Student: The target is a Brassica replication protein A OB domain-containing protein: MKTSEQIPNLSRFNLSPFPDILSQSNVDDVFIDILGEIVGMGEITERKYAGHSTKLLDIQLRDLSETIIECTLWENHAEDVHSYMKNNKTGPVILIGSLMRTKKFNGKISVQNSRFSTKLFLNEEDIDEISEFKKG

The starting nanobody, numbered sequentially, is: EVQLVESGGGLVQPGGSLRLSCTASGMTGSISGMGWYRQAPGNQRELAATINSNGNTYYADSVKGRFTISRDKNTVYLQMNSLKPEDTAVYYCHLSLQIGKGYDIDYWGQGTQVTVSS

Predicted complex (target, then binder):
């Protein structure tokens, strides 16, 4: 059995705690990884700009510090999360978002997915960070 | 009308270098970021490198240490060193343009072919 993969025992994520995201004065449009429970979800809506129409879903995430951040999901991510929440009504839904972008607008800080780079993980049992979150 | 014009692709031997460039024009909003994505035949388009308006860069693990992204105003560059056959793909210039209220829209170039073969 090959054991060399254990030496680079790296976490898949570099998670940013929500209080740290919200307290940083220069956090705009940078990539971060996040972990939280979905505690609120709006409706899928559309925005238009110069002939482009894009679907979005606003959700609220809460981390273990009880801090809540606003999160906007676009296109496929919006549809995937909306569908998951409608089809899975048992227990808390824990979300990891890798390579999310921070946004600052009118003094408020939120996060959103990046195009093609963000991956979302919803209640994936094989992910240690999600299992640990559910224990806290 | 937003336009993205790429150049710099081509055929190169493994270990070689190429420099891609892309110039954006026709914007009516603020550029929040520019970058390069790539797509090999049969694969999904994937991120290679980005640079945001603050100068912060991000690189996919598969290109770290070999590719360098830089930006001069509306032109983004990708210096690709130590090229491998796995880097063979169409490289697409990407522009993220802020359209208000923290929302961005993506624009894409037509792509430039990079082929790494012996």
């Amino acid at each position: 059995m090959k054991t060399s993969e254990q030496i680079p025992n790296l976490s898949r994520f570099n998670l940013s705690p929500f209080p740290d995201i919200l307290s940083q004065s220069n956090v705009d449009d940078v990539f971060i990884d996040i972990l939280g429970e979905i505690v609120g979800m709006g409706e899928i809506t559309e925005r238009k700009y110069a002939g482009h129409s894009t679907k979005l879903l606003d959700i609220q995430l809460r981390d273990l510090s009880e801090t809540i951040i606003e999160c906007t999901l676009w296109e496929n991510h919006a549809e995937d999360v909306h569908s998951y929440m409608k089809n899975n009504k048992t227990g808390p839904v824990i979300l990891i978002g890798s390579l999310m972008r921070t946004k600052k607008f009118n003094g408020k800080i939120s996060v959103q997915n990046s195009r093609f780079s963000t991956k979302l993980f919803l209640n994936e049992e094989d992910i240690d960070e999600i299992s640990e979150f559910k224990k806290g | 009308e937003v336009q993205l014009v790429e150049s710099g692709g081509g055929l190169v031997q493994p270990g070689g270098s190429l420099r891609l460039s892309c110039t954006a024009s026709g914007m009516t909003g603020s550029i929040s970021g520019m970058g390069w994505y790539r797509q090999a035949p049969g694969n999904q388009r994937e991120l290679a490198a980005t640079i945001n308006s603050n100068g912060n860069t991000y690189y996919a693990d598969s290109v770290k240490g070999r590719f360098t992204i830089s930006r001069d105003k509306n032109t983004v560059y990708l210096q690709m060193n130590s090229l491998k056959p796995e880097d063979t793909a169409v490289y697409y210039c990407h522009l993220s343009l802020q359209i208000g209220k923290g929302y961005d829209i993506d624009y894409w170039g037509q792509g430039t072919q990079v082929t790494v073969s012996s």

Tutor: Every structure and effect here is computed by modelling the complex, and none is measured.

Student: What does Y103I do in the binder's CDR3?

Tutor: It is predicted to leave binding about the same, so the start remains the running best. Neither version docks reliably enough to interpret contacts.

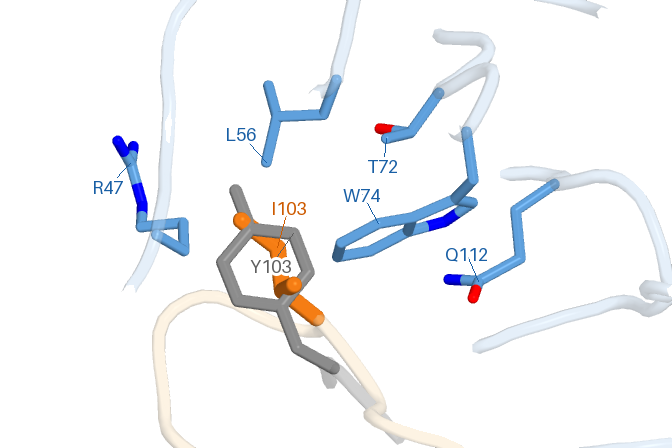
Y103I near target Arg47 and Trp74, with the old side chain gray, the new one orange and target residues blue. Only one of the repeated predictions is pictured each time, with dashes for its possible hydrogen bonds; the description keeps to bonds found in a majority of the models.

Student: And T28M/S32L in CDR1 with K101I in CDR3?

Tutor: The predicted effect is negative, and we drop them. All three add hydrophobicity, but the placement stays uncertain, leaving the cause unclear.

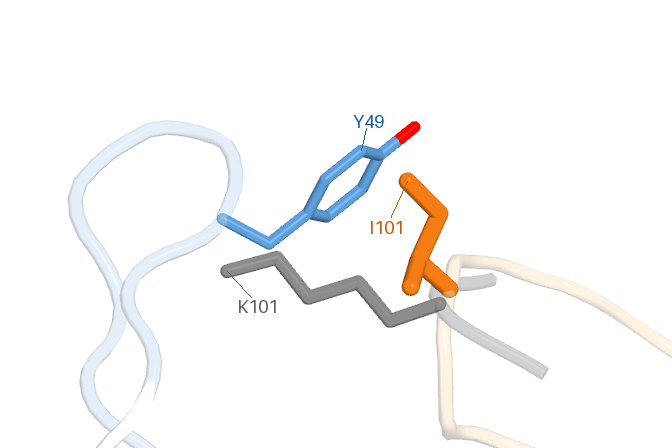
K101I near target Tyr49, with the old binder laid onto the new pose.

Student: What about G33L/N54R/N56I, across CDR1 and CDR2?

Tutor: This is expected to be a much stronger binder, and becomes the running best. A credible pose appears: Leu33 rests against target Asp29, Phe31 and Arg101, Arg54 hydrogen-bonds to target Asn26's backbone, and Ile56 meets target Val27 and Val30. Added nonpolar contact plausibly helps, though the swaps share the credit.

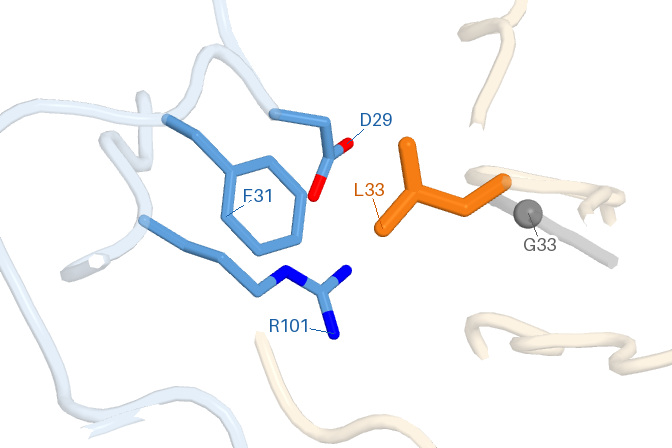
G33L beside target Asp29, Phe31 and Arg101.

Student: How does I105P fare in CDR3?

Tutor: It is predicted to impair binding, so Ile105 stays. Contact shifts from target His52 to Tyr49, and binder Ser32 and Leu33 lose target Arg101, although binder Asp106 gains a salt bridge to it. Proline's rigid backbone may reshape the loop.

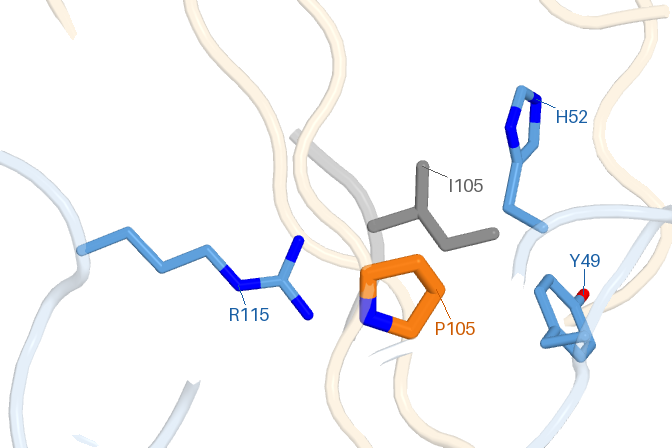
I105P with target Tyr49, His52 and Arg115.

Student: And Y107N, at the end of CDR3?

Tutor: It is predicted to be harmless but no help, and isn't kept. Tyr107 only grazes target His52, and asparagine has no consistent partner. Binder Tyr103 gains a hydrogen bond to target Arg115.

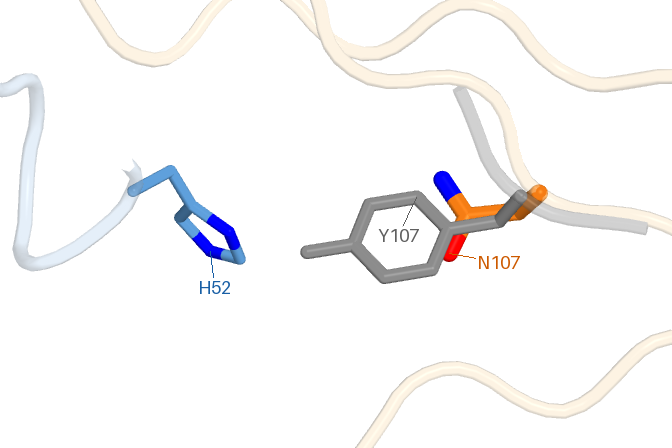
Y107N near target His52.

Student: What of N52K in CDR2 with I99W/Y103W in CDR3?

Tutor: They are predicted to weaken binding greatly and are discarded. Asn52 hydrogen-bonded to the backbone of target Asp28 and Asp29, Ile99 lay against target Tyr49, and Tyr103 against target Tyr49, Thr54 and Trp74. Now the docking is unreliable. Larger side chains may not fit, but none can be singled out.

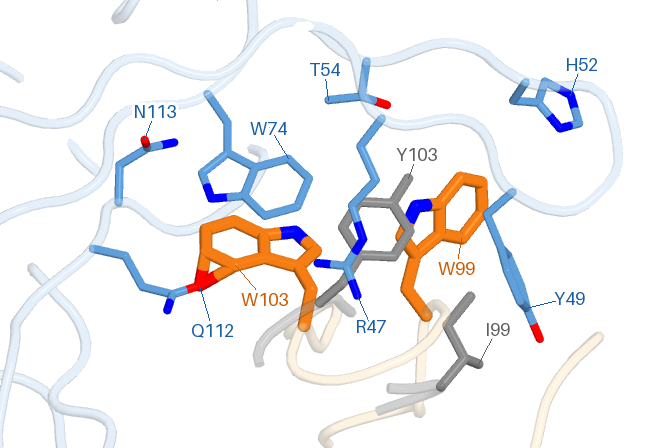
Y103W and I99W near target Tyr49, Thr54 and Trp74.

Student: What does Y107V do?

Tutor: The predicted effect is negative, so Tyr107 stays. The light touch on target His52 goes, binder Tyr37 loses its hydrogen bond to target Ser117, and binder Ser32 and Leu33 lose target Arg101. Asparagine also gave up His52, so the cost may be indirect.

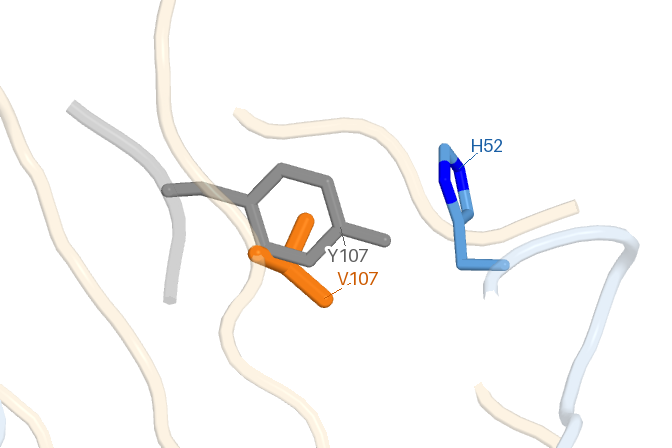
Y107V near target His52.

Student: And R54K in CDR2?

Tutor: Predicted binding hardly changes, and we keep arginine. Its hydrogen bond to target Asn26's backbone gives way to a glancing contact, suggesting that bond matters little.

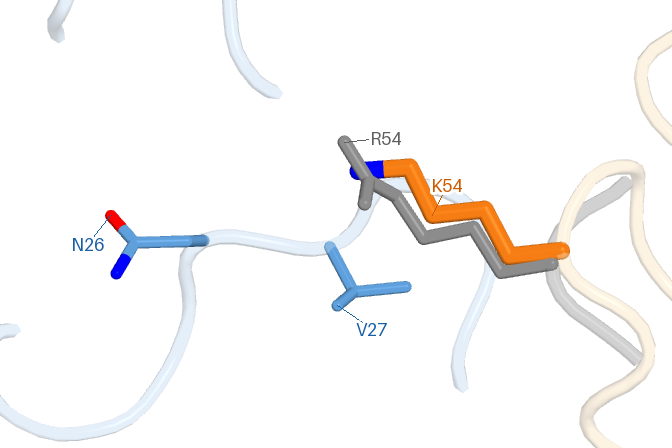
R54K beside target Asn26 and Val27.

Student: How about K101V in CDR3?

Tutor: The predicted effect is neutral, and the running best stands. Lysine lies along target Phe105, which the shorter valine merely brushes. Neither that contact nor the charge seems essential.

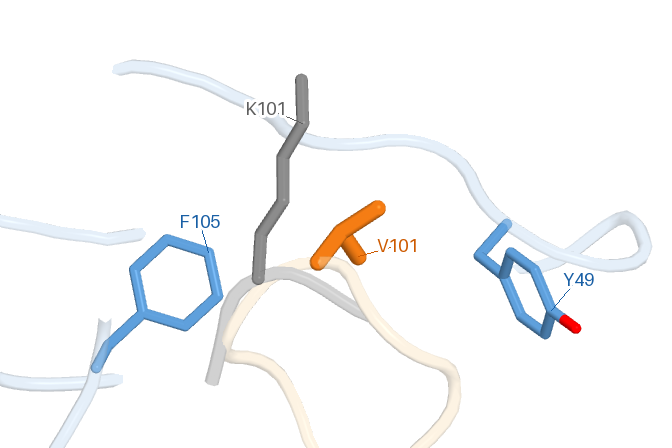
K101V with target Tyr49 and Phe105.

Student: What happens with S96D in CDR3?

Tutor: It is predicted to be very harmful and is dropped. Serine hydrogen-bonds to target Arg101. Aspartate forms salt bridges with target Arg101 and Lys103, but sits near the negative target Asp29, while binder Ser32 and Leu33 lose Arg101. Repulsion and disturbed neighbors probably outweigh the new bridges.

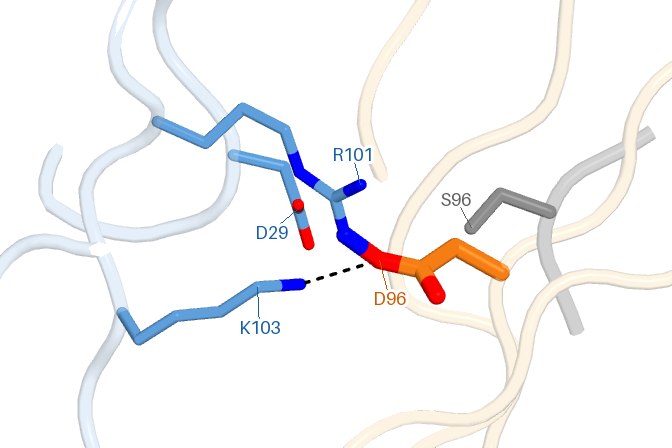
S96D among target Asp29, Arg101 and Lys103.

Student: And L33V in CDR1?

Tutor: This is expected to be a weaker binder, so Leu33 stays. Valine keeps target Asp29 and Phe31 but no longer reaches Arg101, which suggests leucine's extra length matters.

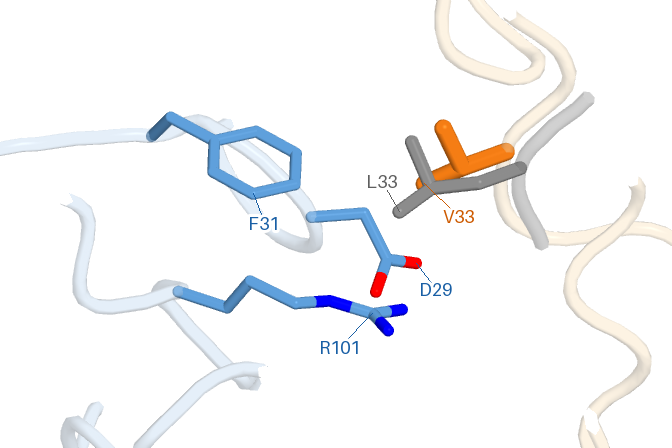
L33V beside target Asp29, Phe31 and Arg101.

Student: What about S32A/L33R in CDR1 with G102N in CDR3?

Tutor: They are predicted to impair binding severely, and none is kept. Ala32 cannot make serine's hydrogen bond to target Arg101. Arg33 forms a salt bridge with target Asp29 but brings positive charge close to Arg101. Position 102 makes only faint contacts either way. Repulsion may contribute, though the swaps aren't separated.

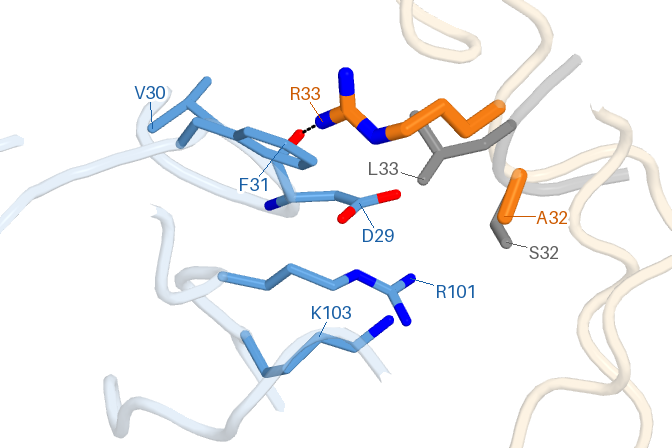
L33R and S32A near target Asp29, Phe31 and Arg101.

Student: What does G100A do in CDR3?

Tutor: It is predicted to improve binding and joins the running best. Glycine skimmed target Tyr49, and alanine has no lasting contact. However, binder Lys101's backbone now hydrogen-bonds to target Arg47, while binder Tyr103 gains contact with Arg47 and a hydrogen bond to target Thr54. Being less flexible, alanine may steady the loop.

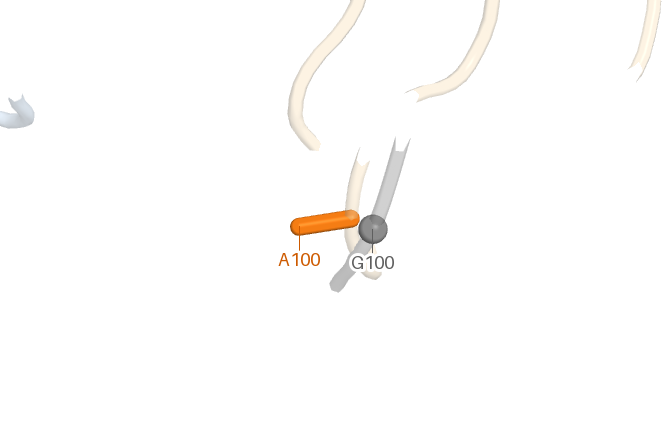
G100A, with no target residue close enough to be drawn.

Student: And I99V next door?

Tutor: It is predicted to strengthen binding, so we carry it forward. Both side chains lean on target Tyr49. Binder Tyr103 gains target Lys48 and a hydrogen bond to target Arg47's backbone, and framework Leu47 reaches target Ser117, though binder Ser32 loses its bond to target Arg101. The smaller residue may let the loop settle closer.

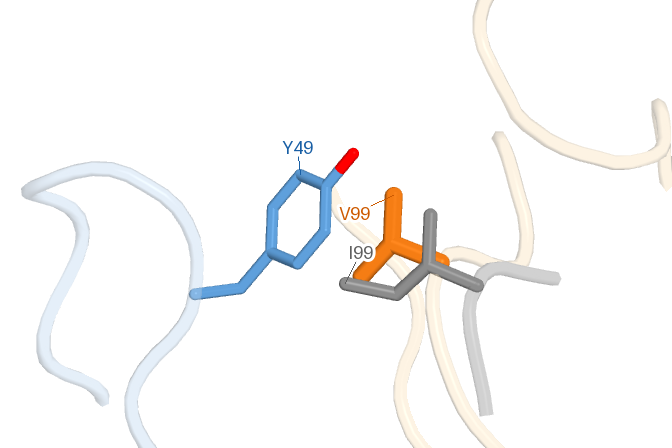
I99V beside target Tyr49.

Student: How does Y107N fare on this background?

Tutor: Here the predicted effect is negative, and Tyr107 remains. Beyond the faint touch on target His52, the contacts that Tyr103 and Leu47 just gained disappear. A swap tolerated earlier may now upset the loop's arrangement.

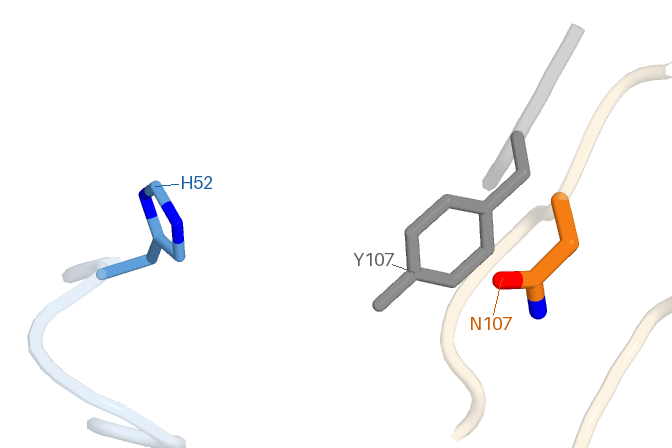
Y107N near target His52.

Student: What about D104E in CDR3?

Tutor: This is expected to be a far weaker binder, so Asp104 stays. Both form salt bridges with target Arg101 and Lys103, but glutamate approaches target Asp29 and loses the backbone hydrogen bond to target Arg115. Binder Ser96 also loses Arg101. One extra carbon seems to misplace the charge.

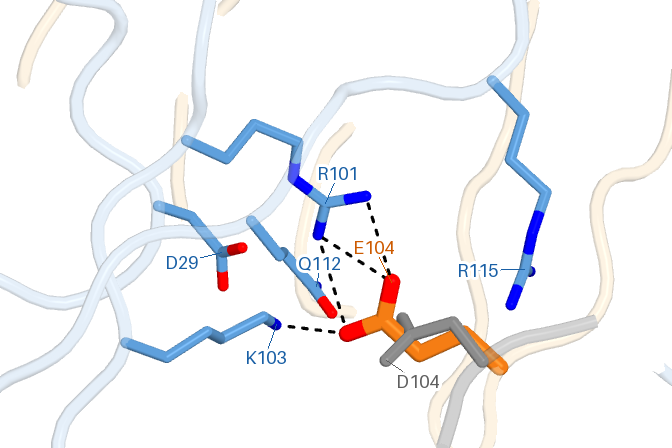
D104E among target Asp29, Arg101, Lys103 and Arg115.

Student: And Y58S in CDR2?

Tutor: It is predicted to weaken binding sharply and is discarded. Tyrosine covers target Phe31 and Leu99, whereas serine scarcely reaches Phe31. Binder Asn52 and Arg54 each lose a hydrogen bond to the target's backbone too. The ring probably anchors CDR2 on this hydrophobic patch.

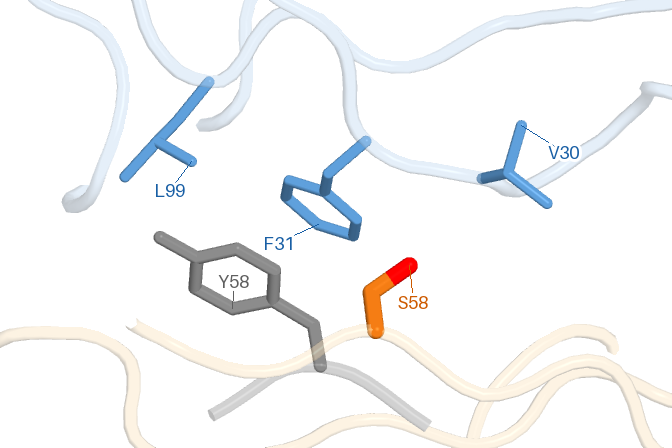
Y58S near target Val30, Phe31 and Leu99.

Student: Which design is best overall?

Tutor: The one with G33L/N54R/N56I/I99V/G100A, which has a confidently modelled interface and is expected to bind far more strongly than the start: EVQLVESGGGLVQPGGSLRLSCTASGMTGSISLMGWYRQAPGNQRELAATINSRGITYYADSVKGRFTISRDKNTVYLQMNSLKPEDTAVYYCHLSLQVAKGYDIDYWGQGTQVTVSS

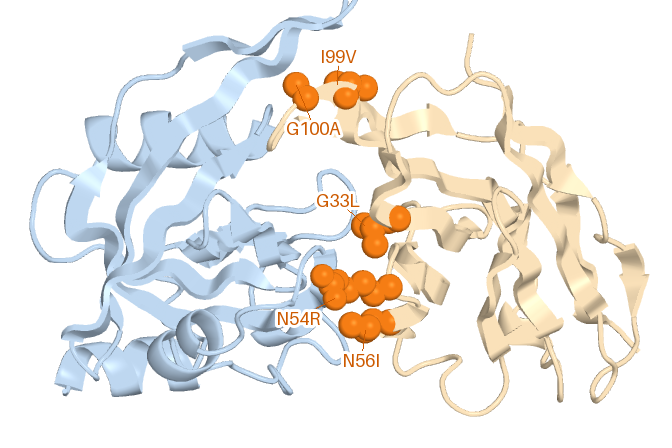
The final complex, with the target pale blue, the binder pale orange and side chains that differ from the start as orange spheres.

Student: What does this target want from a binder?

Tutor: The predictions favor hydrophobic cover around target Val30, Phe31 and Leu99, from binder Leu33, Ile56 and the ring of Tyr58, with Asn52 bonding to the target's backbone nearby. At the mixed charges of target Asp29, Arg101 and Lys103, they favor a small neutral Ser96 and a short acidic Asp104.

In CDR3, they favor compact Val99 and Ala100, with Tyr103 lying across target Arg47, Lys48, Tyr49, Thr54 and Trp74. Binder Tyr37, Asp106 and Trp108 meet target Phe116, though their importance is untested. Binder positions 54 and 101 look more tolerant.

The predictions argue against shrinking binder residues 33 or 58, putting proline at 105, or replacing Tyr107. They also disfavor gaining a salt bridge by placing a charge beside a like one.